# Mutating a nanobody against a DUF1491 family protein

The target is a DUF1491 family protein from Acetobacteraceae: MTARLKAGLWVRALLRQTAMQGHSAMVLRRGDEDAGAVIVVLIDRAGGLAVLREQAAFGEDEAGWTRVEVADQAALDAYLDRQRRYDPDLWVIELEVPAVSDPVEGTLGTRGAA

The starting nanobody, numbered sequentially rather than by an antibody scheme, is: QVQLQESGGGLVQAGGSLRLSCAASGHTLSSYAVGWFRQAPGKEREFVGAIGRNGRRTSYADSVKDRFTISRDNAKNTVYLEMNNLKPEDTAVYYCAATERKGIDPFLEELFDYWGQGTQVTVSS

Computed backbone of the complex, before any changes:
């Protein structure tokens, strides 16, 4: 039995898990509760920014996320605006991490794991 | 326990601007996420926008994006809602709300523990 976890459920689980670890997370935009794709914006205390885009398909042993580099806040805003226009069902979540350079993709999990 | 008081509401012509304030007492707002909500007569209260605990990110309802701006002044323990290019449909009672939760979906008003009394904004055509 394999079923993809609903986007809203996965997001709420992420918010809870992050809070239990003592880190901040915030929904910046709500997407479709069932099938919405997810973008995670990573921030850190040094002003670091990174973006994780949920992969539609991935190979074995991959984290299921594509990391997109953004140079600054303006580039991030432009990227998110383009993604929202392309996919109106998109979720955007801000996640505070100790360092955006750390490969958190492996601990974040995916909706595709049944 | 934090106590919130909104101010700055009033009557304004369409196309005009207002700045609302959400002043806090009892605790510093710097450890809270703060949201703005509004309720028009006969309608359910709806999300307007929010600013996160660390002040780095804001979120807005699509209907107000690019017209409304939320900012935080920690020295004054106050969060602001700047409303530009106001429209008659922006007429409502505006509420600020706060939560200590670290993982939040600010679109869900039930996650906010502390609420102000509201301030009326009326936009005439």
């Amino acid at each position: 039995m394999t079923a993809r976890l609903k986007a809203g459920l996965w997001v709420r689980a992420l918010l809870r898990q992050t809070a239990m670890q003592g880190h901040s997370a915030m929904v910046l935009r709500r997407g479709d509760e069932d099938a919405g794709a997810v973008i995670v914006v990573l921030i850190d205390r040094a002003g670091g920014l990174a973006v994780l885009r949920e992969q539609a398909a991935f190979g074995e042993d991959e984290a299921g996320w594509t990391r997109v580099e953004v140079a600054d806040q303006a580039a991030l805003d432009a990227y998110l605006d383009r993604q929202r226009r392309y996919d109106p069902d998109l979720w955007v979540i801000e996640l505070e991490v100790p360092a955006v350079s750390d490969p958190v993709e492996g601990t974040l999990g995916t909706r595709g794991a049944a | 326990q934090v106590q919130l008081q909104e101010s700055g509401g009033g009557l304004v012509q369409a196309g005009g601007s207002l700045r609302l304030s959400c002043a806090a007492s009892g605790h510093t707002l710097s450890s809270y996420a703060v949201g703005w909500f509004r309720q028009a007569p006969g309608k359910e209260r709806e999300f307007v926008g929010a600013i996160g605990r660390n002040g780095r990110r804001t979120s807005y309802a699509d209907s107000v994006k690019d017209r409304f701006t939320i900012s935080r002044d920690n020295a004054k323990n106050t969060v602001y809602l700047e409303m530009n290019n106001l429209k008659p449909e922006d007429t409502a009672v505006y509420y600020c709300a706060a939560t200590e939760r670290k993982g939040i979906d600010p679109f869900l008003e039930e996650l906010f523990d502390y609420w102000g009394q509201g301030t009326q904004v009326t936009v005439s055509s």

Nothing here is measured in the lab: every structure and every outcome is a computed prediction.

## 1. p.Ser59Pro

With p.Ser59Pro in CDR2, the modelled interaction gets stronger, and this variant becomes the current lead. Ser59 lies against target Leu28 and hydrogen-bonds to its backbone. Proline gives up that bond but touches both Met26 and Leu28, so a nonpolar ring probably suits this hydrophobic stretch of strand. Elsewhere, binder Asn54 gains a hydrogen bond to target Glu94, while Arg57 loses its salt bridge there. Binder Arg56 and Phe107 also settle against target Ile43 and Leu28, respectively.

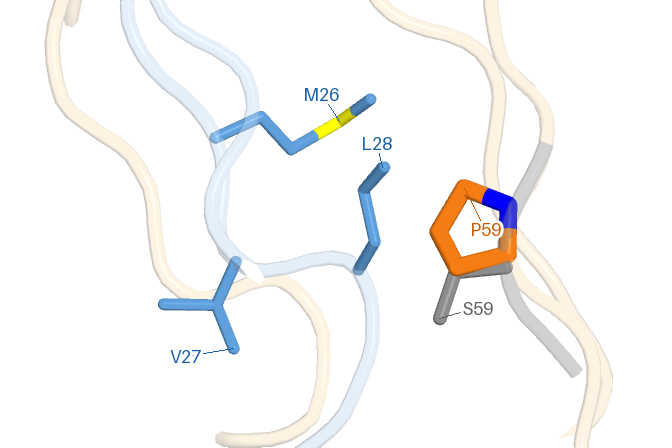
Binder p.Ser59Pro beside target Met26, Val27 and Leu28, with the old side chain gray, the new one orange and target residues blue. Here and below, any dashes link polar atoms that lie close in one sampled model; the discussion ignores those that don't recur across predictions.

## 2. p.Gly103Asn

The CDR3 mutation p.Gly103Asn weakens the modelled interaction. Gly103 only grazes target Leu15, Ala19 and Ala25, where a helix meets a strand. Asparagine fills this space and hydrogen-bonds to Thr18 and the backbones of Ala19 and His23, but binder Lys102 loses its packing on Ala19 and Gly22. The site may be too tight for a side chain this large, despite the added bonds. Glycine stays.

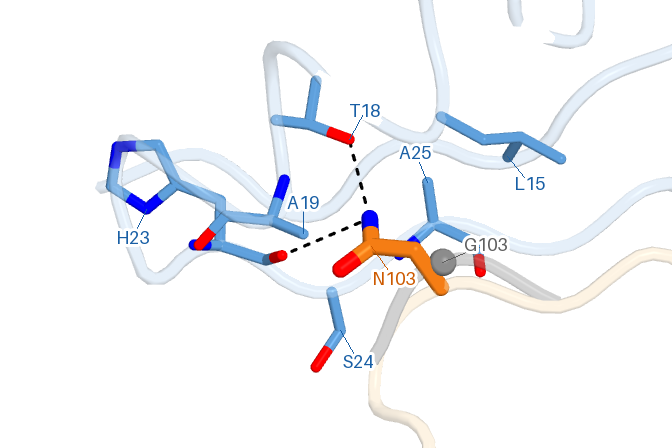
Binder p.Gly103Asn among target Leu15, Thr18, Ala19, His23, Ser24 and Ala25.

## 3. p.Asn54Lys

The modelled interaction is weaker with p.Asn54Lys in CDR2, so asparagine is kept. Lysine trades the hydrogen bond to target Glu94 for a salt bridge with Glu96, and binder Arg56 loses a hydrogen bond to the backbone of target Asp44. An exposed charge pair competes with water and may not repay these losses.

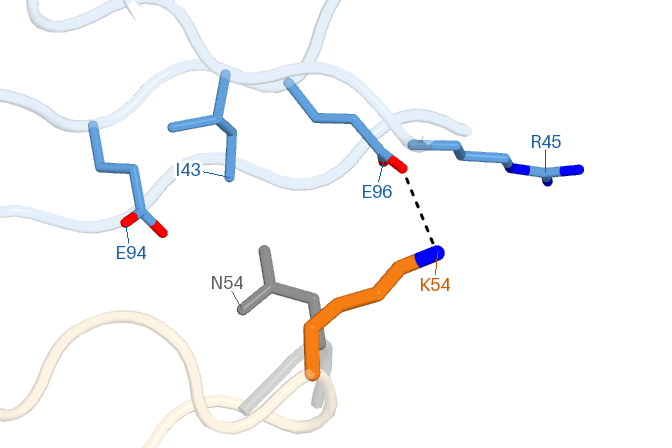
Binder p.Asn54Lys near target Ile43, Arg45, Glu94 and Glu96.

## 4. p.Gly52Phe

After p.Gly52Phe in CDR2, the modelled interaction gets much weaker, and the current lead stands. Glycine has only a glancing contact with target Met26. Phenylalanine rests against that methionine, normally a good pairing, but binder Asn54 loses its bond to target Glu94. The ring plausibly nudges the loop out of position.

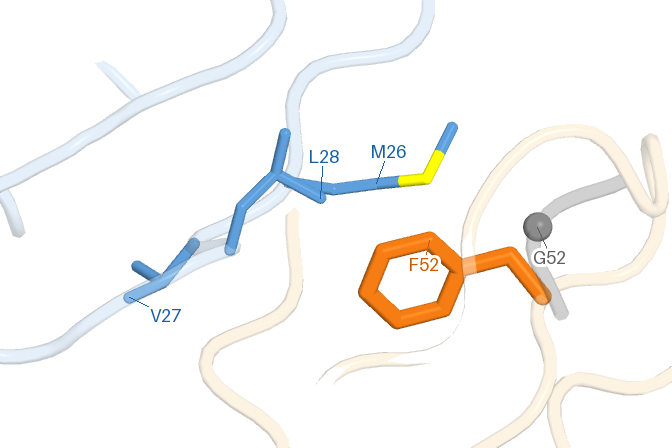
Binder p.Gly52Phe beside target Met26, Val27 and Leu28.

## 5. p.Pro106Leu

In CDR3, p.Pro106Leu makes the modelled interaction much weaker and is dropped. Pro106 sits on target Met26 and Val27. The leucine variant cannot be placed reliably on the target, so its contacts are unknown. Both residues are nonpolar, which suggests that proline's compact shape or its restraint on the backbone matters.

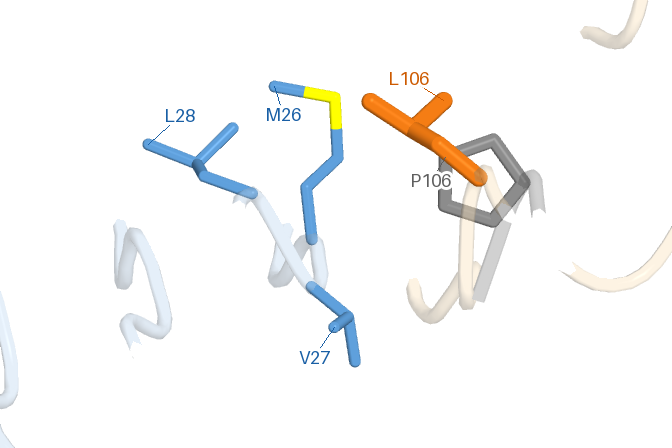
Binder p.Pro106Leu with target Met26, Val27 and Leu28.

## 6. p.Leu111Glu

With p.Leu111Glu in CDR3, the modelled interaction gets much stronger, and the variant takes over as the current lead. Neither leucine nor glutamate makes a consistent contact with the target, so the contacts do not explain the gain. An indirect effect on loop shape or overall charge is possible.

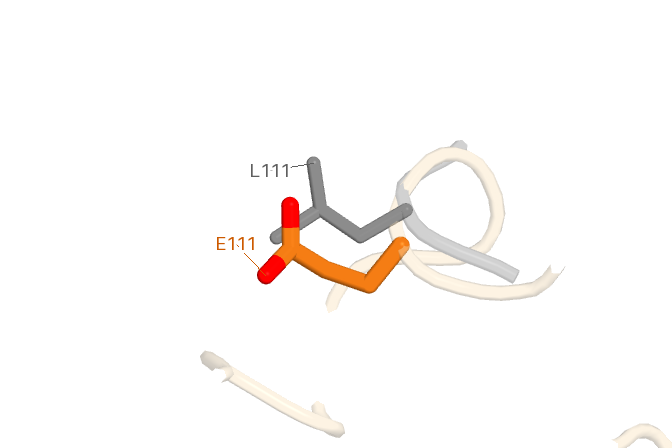
Binder p.Leu111Glu, with no target residue close enough to be drawn.

## 7. p.Leu108Phe

The modelled interaction weakens sharply with p.Leu108Phe in CDR3, and leucine remains. Leu108 just brushes target Arg30, whereas phenylalanine lies against it. Aromatic rings often pair well with arginine, and no contact is seen to be lost, so the reason for the drop is unclear.

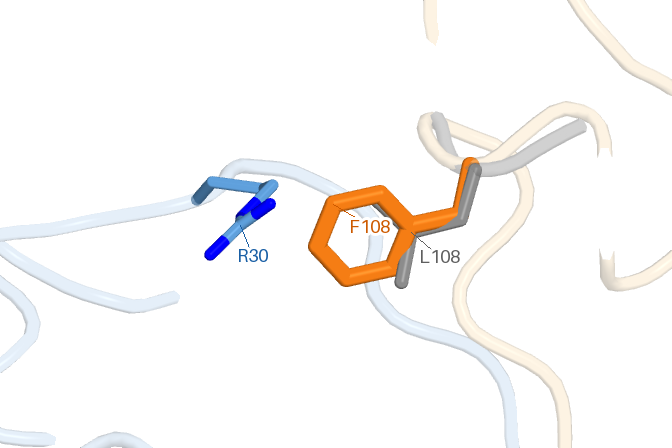
Binder p.Leu108Phe next to target Arg30.

## 8. p.Pro106Arg

Introducing p.Pro106Arg leaves the modelled interaction much weaker. As with leucine, no dependable binding arrangement emerges to replace proline's contacts with target Met26 and Val27. A charged and a nonpolar substitute fare alike, pointing to the loss of the proline ring as the likely shared cause. Pro106 stays.

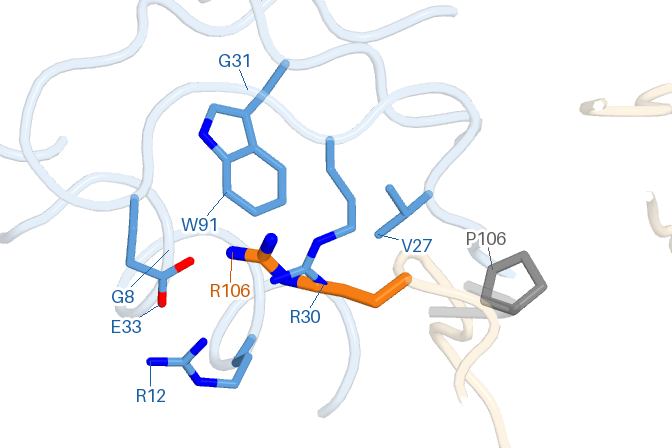
Binder p.Pro106Arg laid onto the earlier design's pose, near target Gly8, Arg12, Val27, Arg30, Gly31, Glu33 and Trp91.

## 9. p.Arg57Met

The CDR2 mutation p.Arg57Met strengthens the modelled interaction and joins the current lead. Going into this variant, Arg57 touches target Leu28 and Glu94, hydrogen-bonds to Gln73 and forms a salt bridge with Asp77. Methionine gives up both polar links, keeps the packing and adds Leu76, while its backbone hydrogen-bonds to Glu94. Binder Arg56 also gains bonds to the backbones of target Gly47 and Gly48. A flexible, uncharged side chain seems to suit the two leucines better than arginine does.

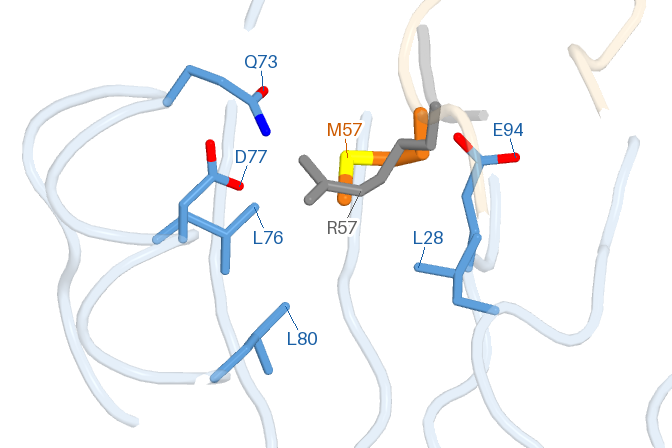
Binder p.Arg57Met among target Leu28, Gln73, Leu76, Asp77, Leu80 and Glu94.

## 10. p.Gly52Tyr

With p.Gly52Tyr, the modelled interaction gets weaker, so glycine is retained. Tyrosine reaches target Ser24 and Met26 and hydrogen-bonds to the serine. Binder Arg56 picks up contact with target Leu49 but loses its bonds to the Asp44 and Gly48 backbones, and the bond from binder Asn54 to Glu94 disappears. As with phenylalanine, local gains appear to come at the expense of the rest of CDR2.

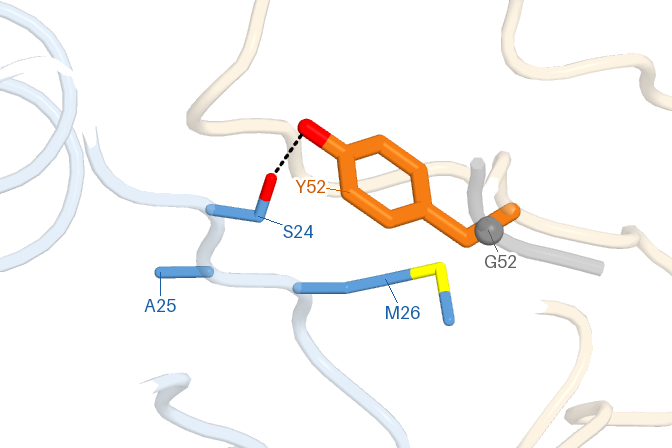
Binder p.Gly52Tyr beside target Ser24, Ala25 and Met26.

## 11. p.Phe107Leu

A weaker modelled interaction follows p.Phe107Leu in CDR3, and the mutation is set aside. Phe107 spans target Val27, Leu28, Arg29 and Arg30, while leucine touches only Arg30. Binder Leu108 also moves into contact with that arginine. A broad, flat ring probably covers this end of the strand in a way that a smaller, branched side chain cannot.

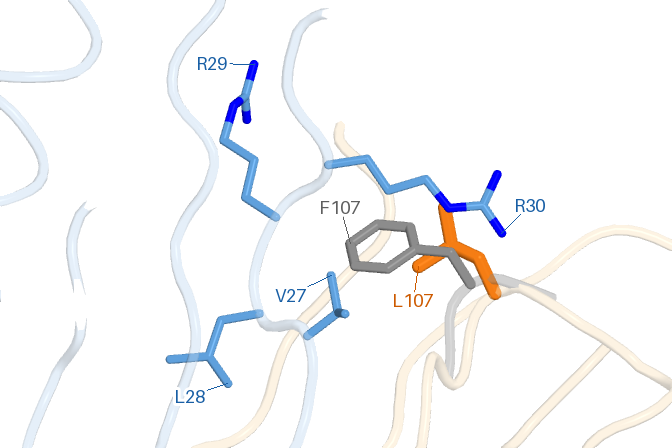
Binder p.Phe107Leu along target Val27, Leu28, Arg29 and Arg30.

## 12. p.Phe107Tyr

The modelled interaction is essentially unchanged by p.Phe107Tyr, and the current lead keeps phenylalanine. Tyrosine covers the same stretch, target Val27 to Arg30, and adds a hydrogen bond to the Leu28 backbone. Taken with the leucine result, this suggests that the aromatic ring does the work and the extra bond adds little.

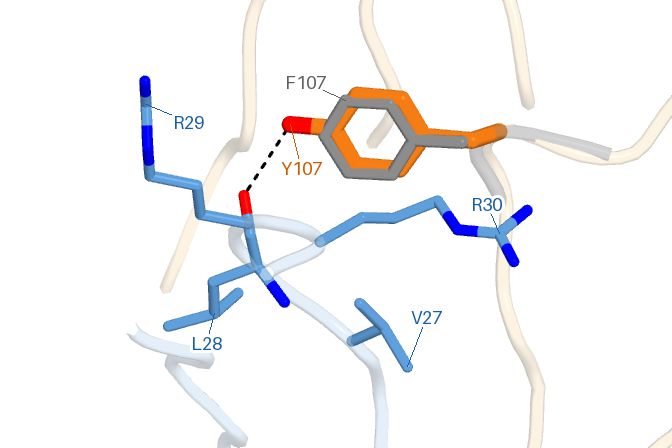
Binder p.Phe107Tyr along target Val27, Leu28, Arg29 and Arg30.

## 13. p.Arg56Lys

In CDR2, p.Arg56Lys leaves the modelled interaction about the same and is not adopted. Arg56 leans on target Ile43 and Gly47 and hydrogen-bonds to the backbones of Asp44, Gly47 and Gly48. Lysine retains only the Ile43 contact. Arginine's bonds may therefore be worth less than they look, perhaps because water satisfies those groups equally well.

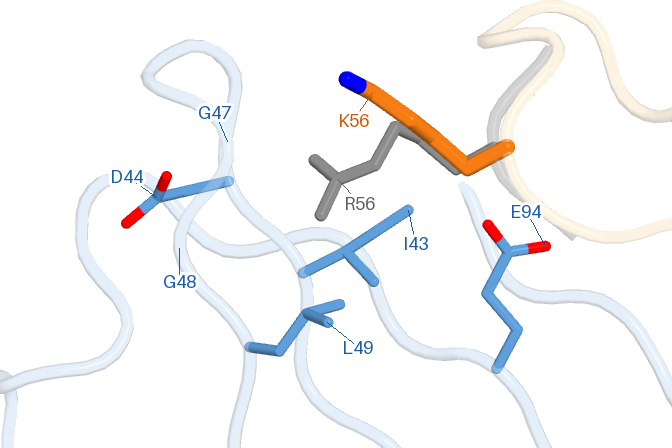
Binder p.Arg56Lys near target Ile43, Asp44, Gly47, Gly48, Leu49 and Glu94.

## 14. p.Gly103Ser

With p.Gly103Ser, the modelled interaction holds roughly steady, and glycine stays. Serine fits against target Leu15 and Ala19 and hydrogen-bonds to their backbones and that of His23. Binder Lys102 exchanges its packing on Ala19 and Gly22 for Ser24, and Met57 loses its backbone bond to target Glu94. Gains and losses seem to cancel. Since Lys102 loses the same contacts with asparagine, serine's smaller size may be why it is tolerated.

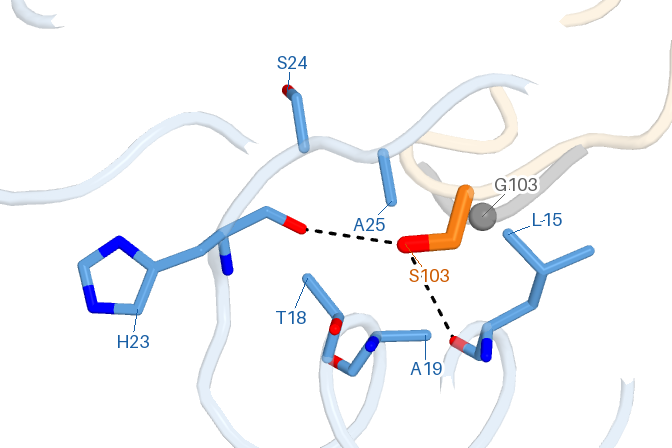
Binder p.Gly103Ser among target Leu15, Thr18, Ala19, His23, Ser24 and Ala25.

## 15. p.Gly52Trp

The mutation p.Gly52Trp weakens the modelled interaction and is discarded. Tryptophan lies across target Ser24 and Met26, and binder Arg53 gains a hydrogen bond to Ser24. As with tyrosine, binder Asn54 lets go of target Glu94, and Arg56 loses its bonds to Asp44 and Gly48. Every aromatic tried here disturbs a neighbor, suggesting that CDR2 needs the room glycine leaves.

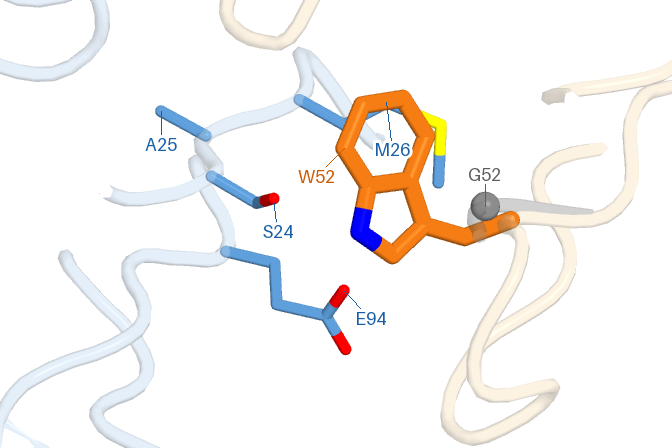
Binder p.Gly52Trp near target Ser24, Ala25, Met26 and Glu94.

## 16. p.Ile104Val

Little changes in the modelled interaction with p.Ile104Val in CDR3, so isoleucine remains. Both residues touch target Met26 and form backbone-to-backbone hydrogen bonds with Ala25 and Val27, like paired strands in a sheet. Binder Lys102 loses its contact with target His23. Valine shares isoleucine's branched, strand-favoring shape, which probably preserves the pairing.

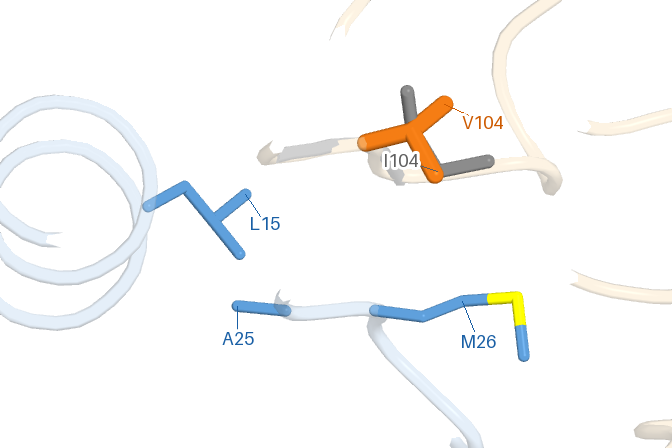
Binder p.Ile104Val beside target Leu15, Ala25 and Met26.

## 17. p.Pro59Trp

With p.Pro59Trp, the modelled interaction gets much weaker, and proline is kept. Tryptophan still touches target Leu28 but loses Met26. Binder Asn54 also loses its bond to target Glu94, and Arg56 its hold on Ile43 and Gly48. Alongside the serine result, this suggests a site that wants a compact nonpolar residue, with too much bulk displacing CDR2.

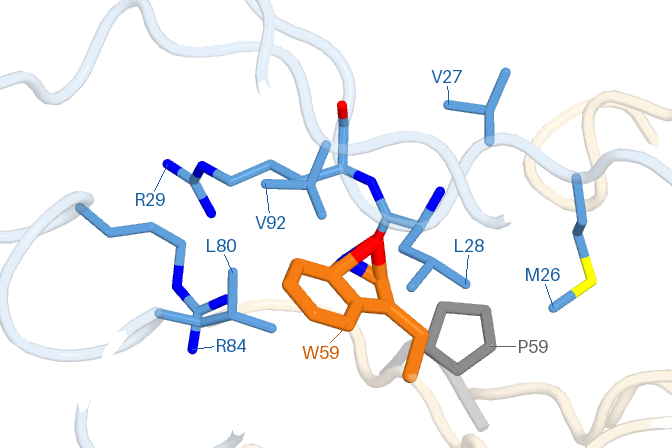
Binder p.Pro59Trp near target Met26, Val27, Leu28, Arg29, Leu80, Arg84 and Val92.

## 18. p.Arg56Phe

The modelled interaction is about as strong with p.Arg56Phe as without it, and arginine stays. Phenylalanine cannot make arginine's hydrogen bonds, but it keeps target Ile43 and adds packing on Glu94 and Glu96. Binder Asn54 switches its bond from Glu94 to Glu96, and Met57 shifts its packing from Glu94 to Ile43. Arginine, lysine and phenylalanine all touch Ile43, so that contact may matter more than charge.

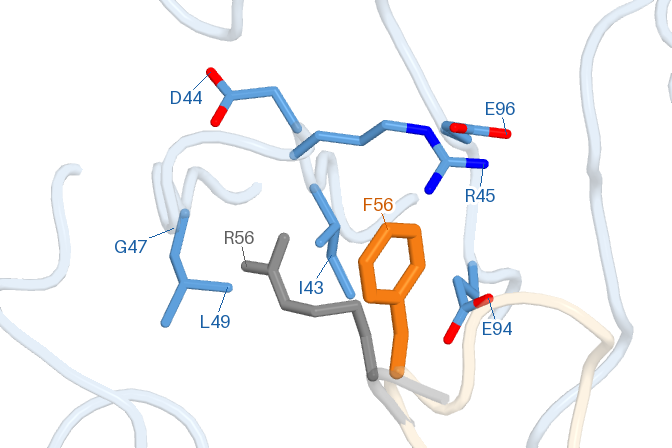
Binder p.Arg56Phe near target Ile43, Asp44, Arg45, Gly47, Leu49, Glu94 and Glu96.

## The final design

The best design overall is p.Arg57Met/p.Ser59Pro/p.Leu111Glu. Its modelled interaction is much stronger than that of the starting nanobody, and its interface is predicted with confidence.

Its sequence is: QVQLQESGGGLVQAGGSLRLSCAASGHTLSSYAVGWFRQAPGKEREFVGAIGRNGRMTPYADSVKDRFTISRDNAKNTVYLEMNNLKPEDTAVYYCAATERKGIDPFLEEEFDYWGQGTQVTVSS

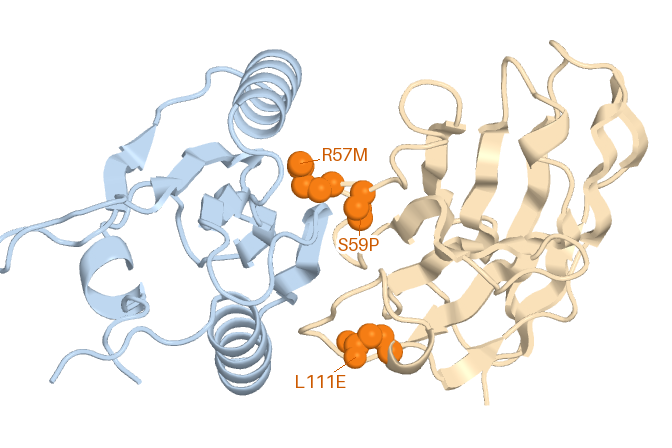
The whole final complex, with the target pale blue, the binder pale orange and the side chains that differ from the start as orange spheres.

## What this target wants from a binder

The predictions favor a binder built around the target strand from Ala25 to Arg29. In CDR3, that means backbone pairing from isoleucine or valine at 104, proline at 106 against target Met26 and Val27, and phenylalanine or tyrosine at 107. Position 103 does best with glycine or serine. Glutamate is strongly preferred to leucine at 111, for reasons the contacts do not reveal.

In CDR2, the predictions favor nonpolar side chains of modest size: proline at 59 on target Met26 and Leu28, and methionine at 57 on Leu28 and Leu76. Glycine is preferred at 52, and asparagine at 54 near target Glu94. Position 56 accepts varied side chains that reach target Ile43.

Binder Lys102 contacts target Ala19, Gly22, His23 and Ala25, while binder Asp62, Lys65 and Asp105 form salt bridges with target Arg29, Asp81 and Arg30, respectively. These binder positions are never mutated, so their importance is untested.

The predictions argue against aromatics at 52, tryptophan at 59, phenylalanine at 108, lysine at 54, asparagine at 103, leucine at 107 and replacing Pro106. On this surface, a new contact often fails to pay when it costs neighboring residues theirs.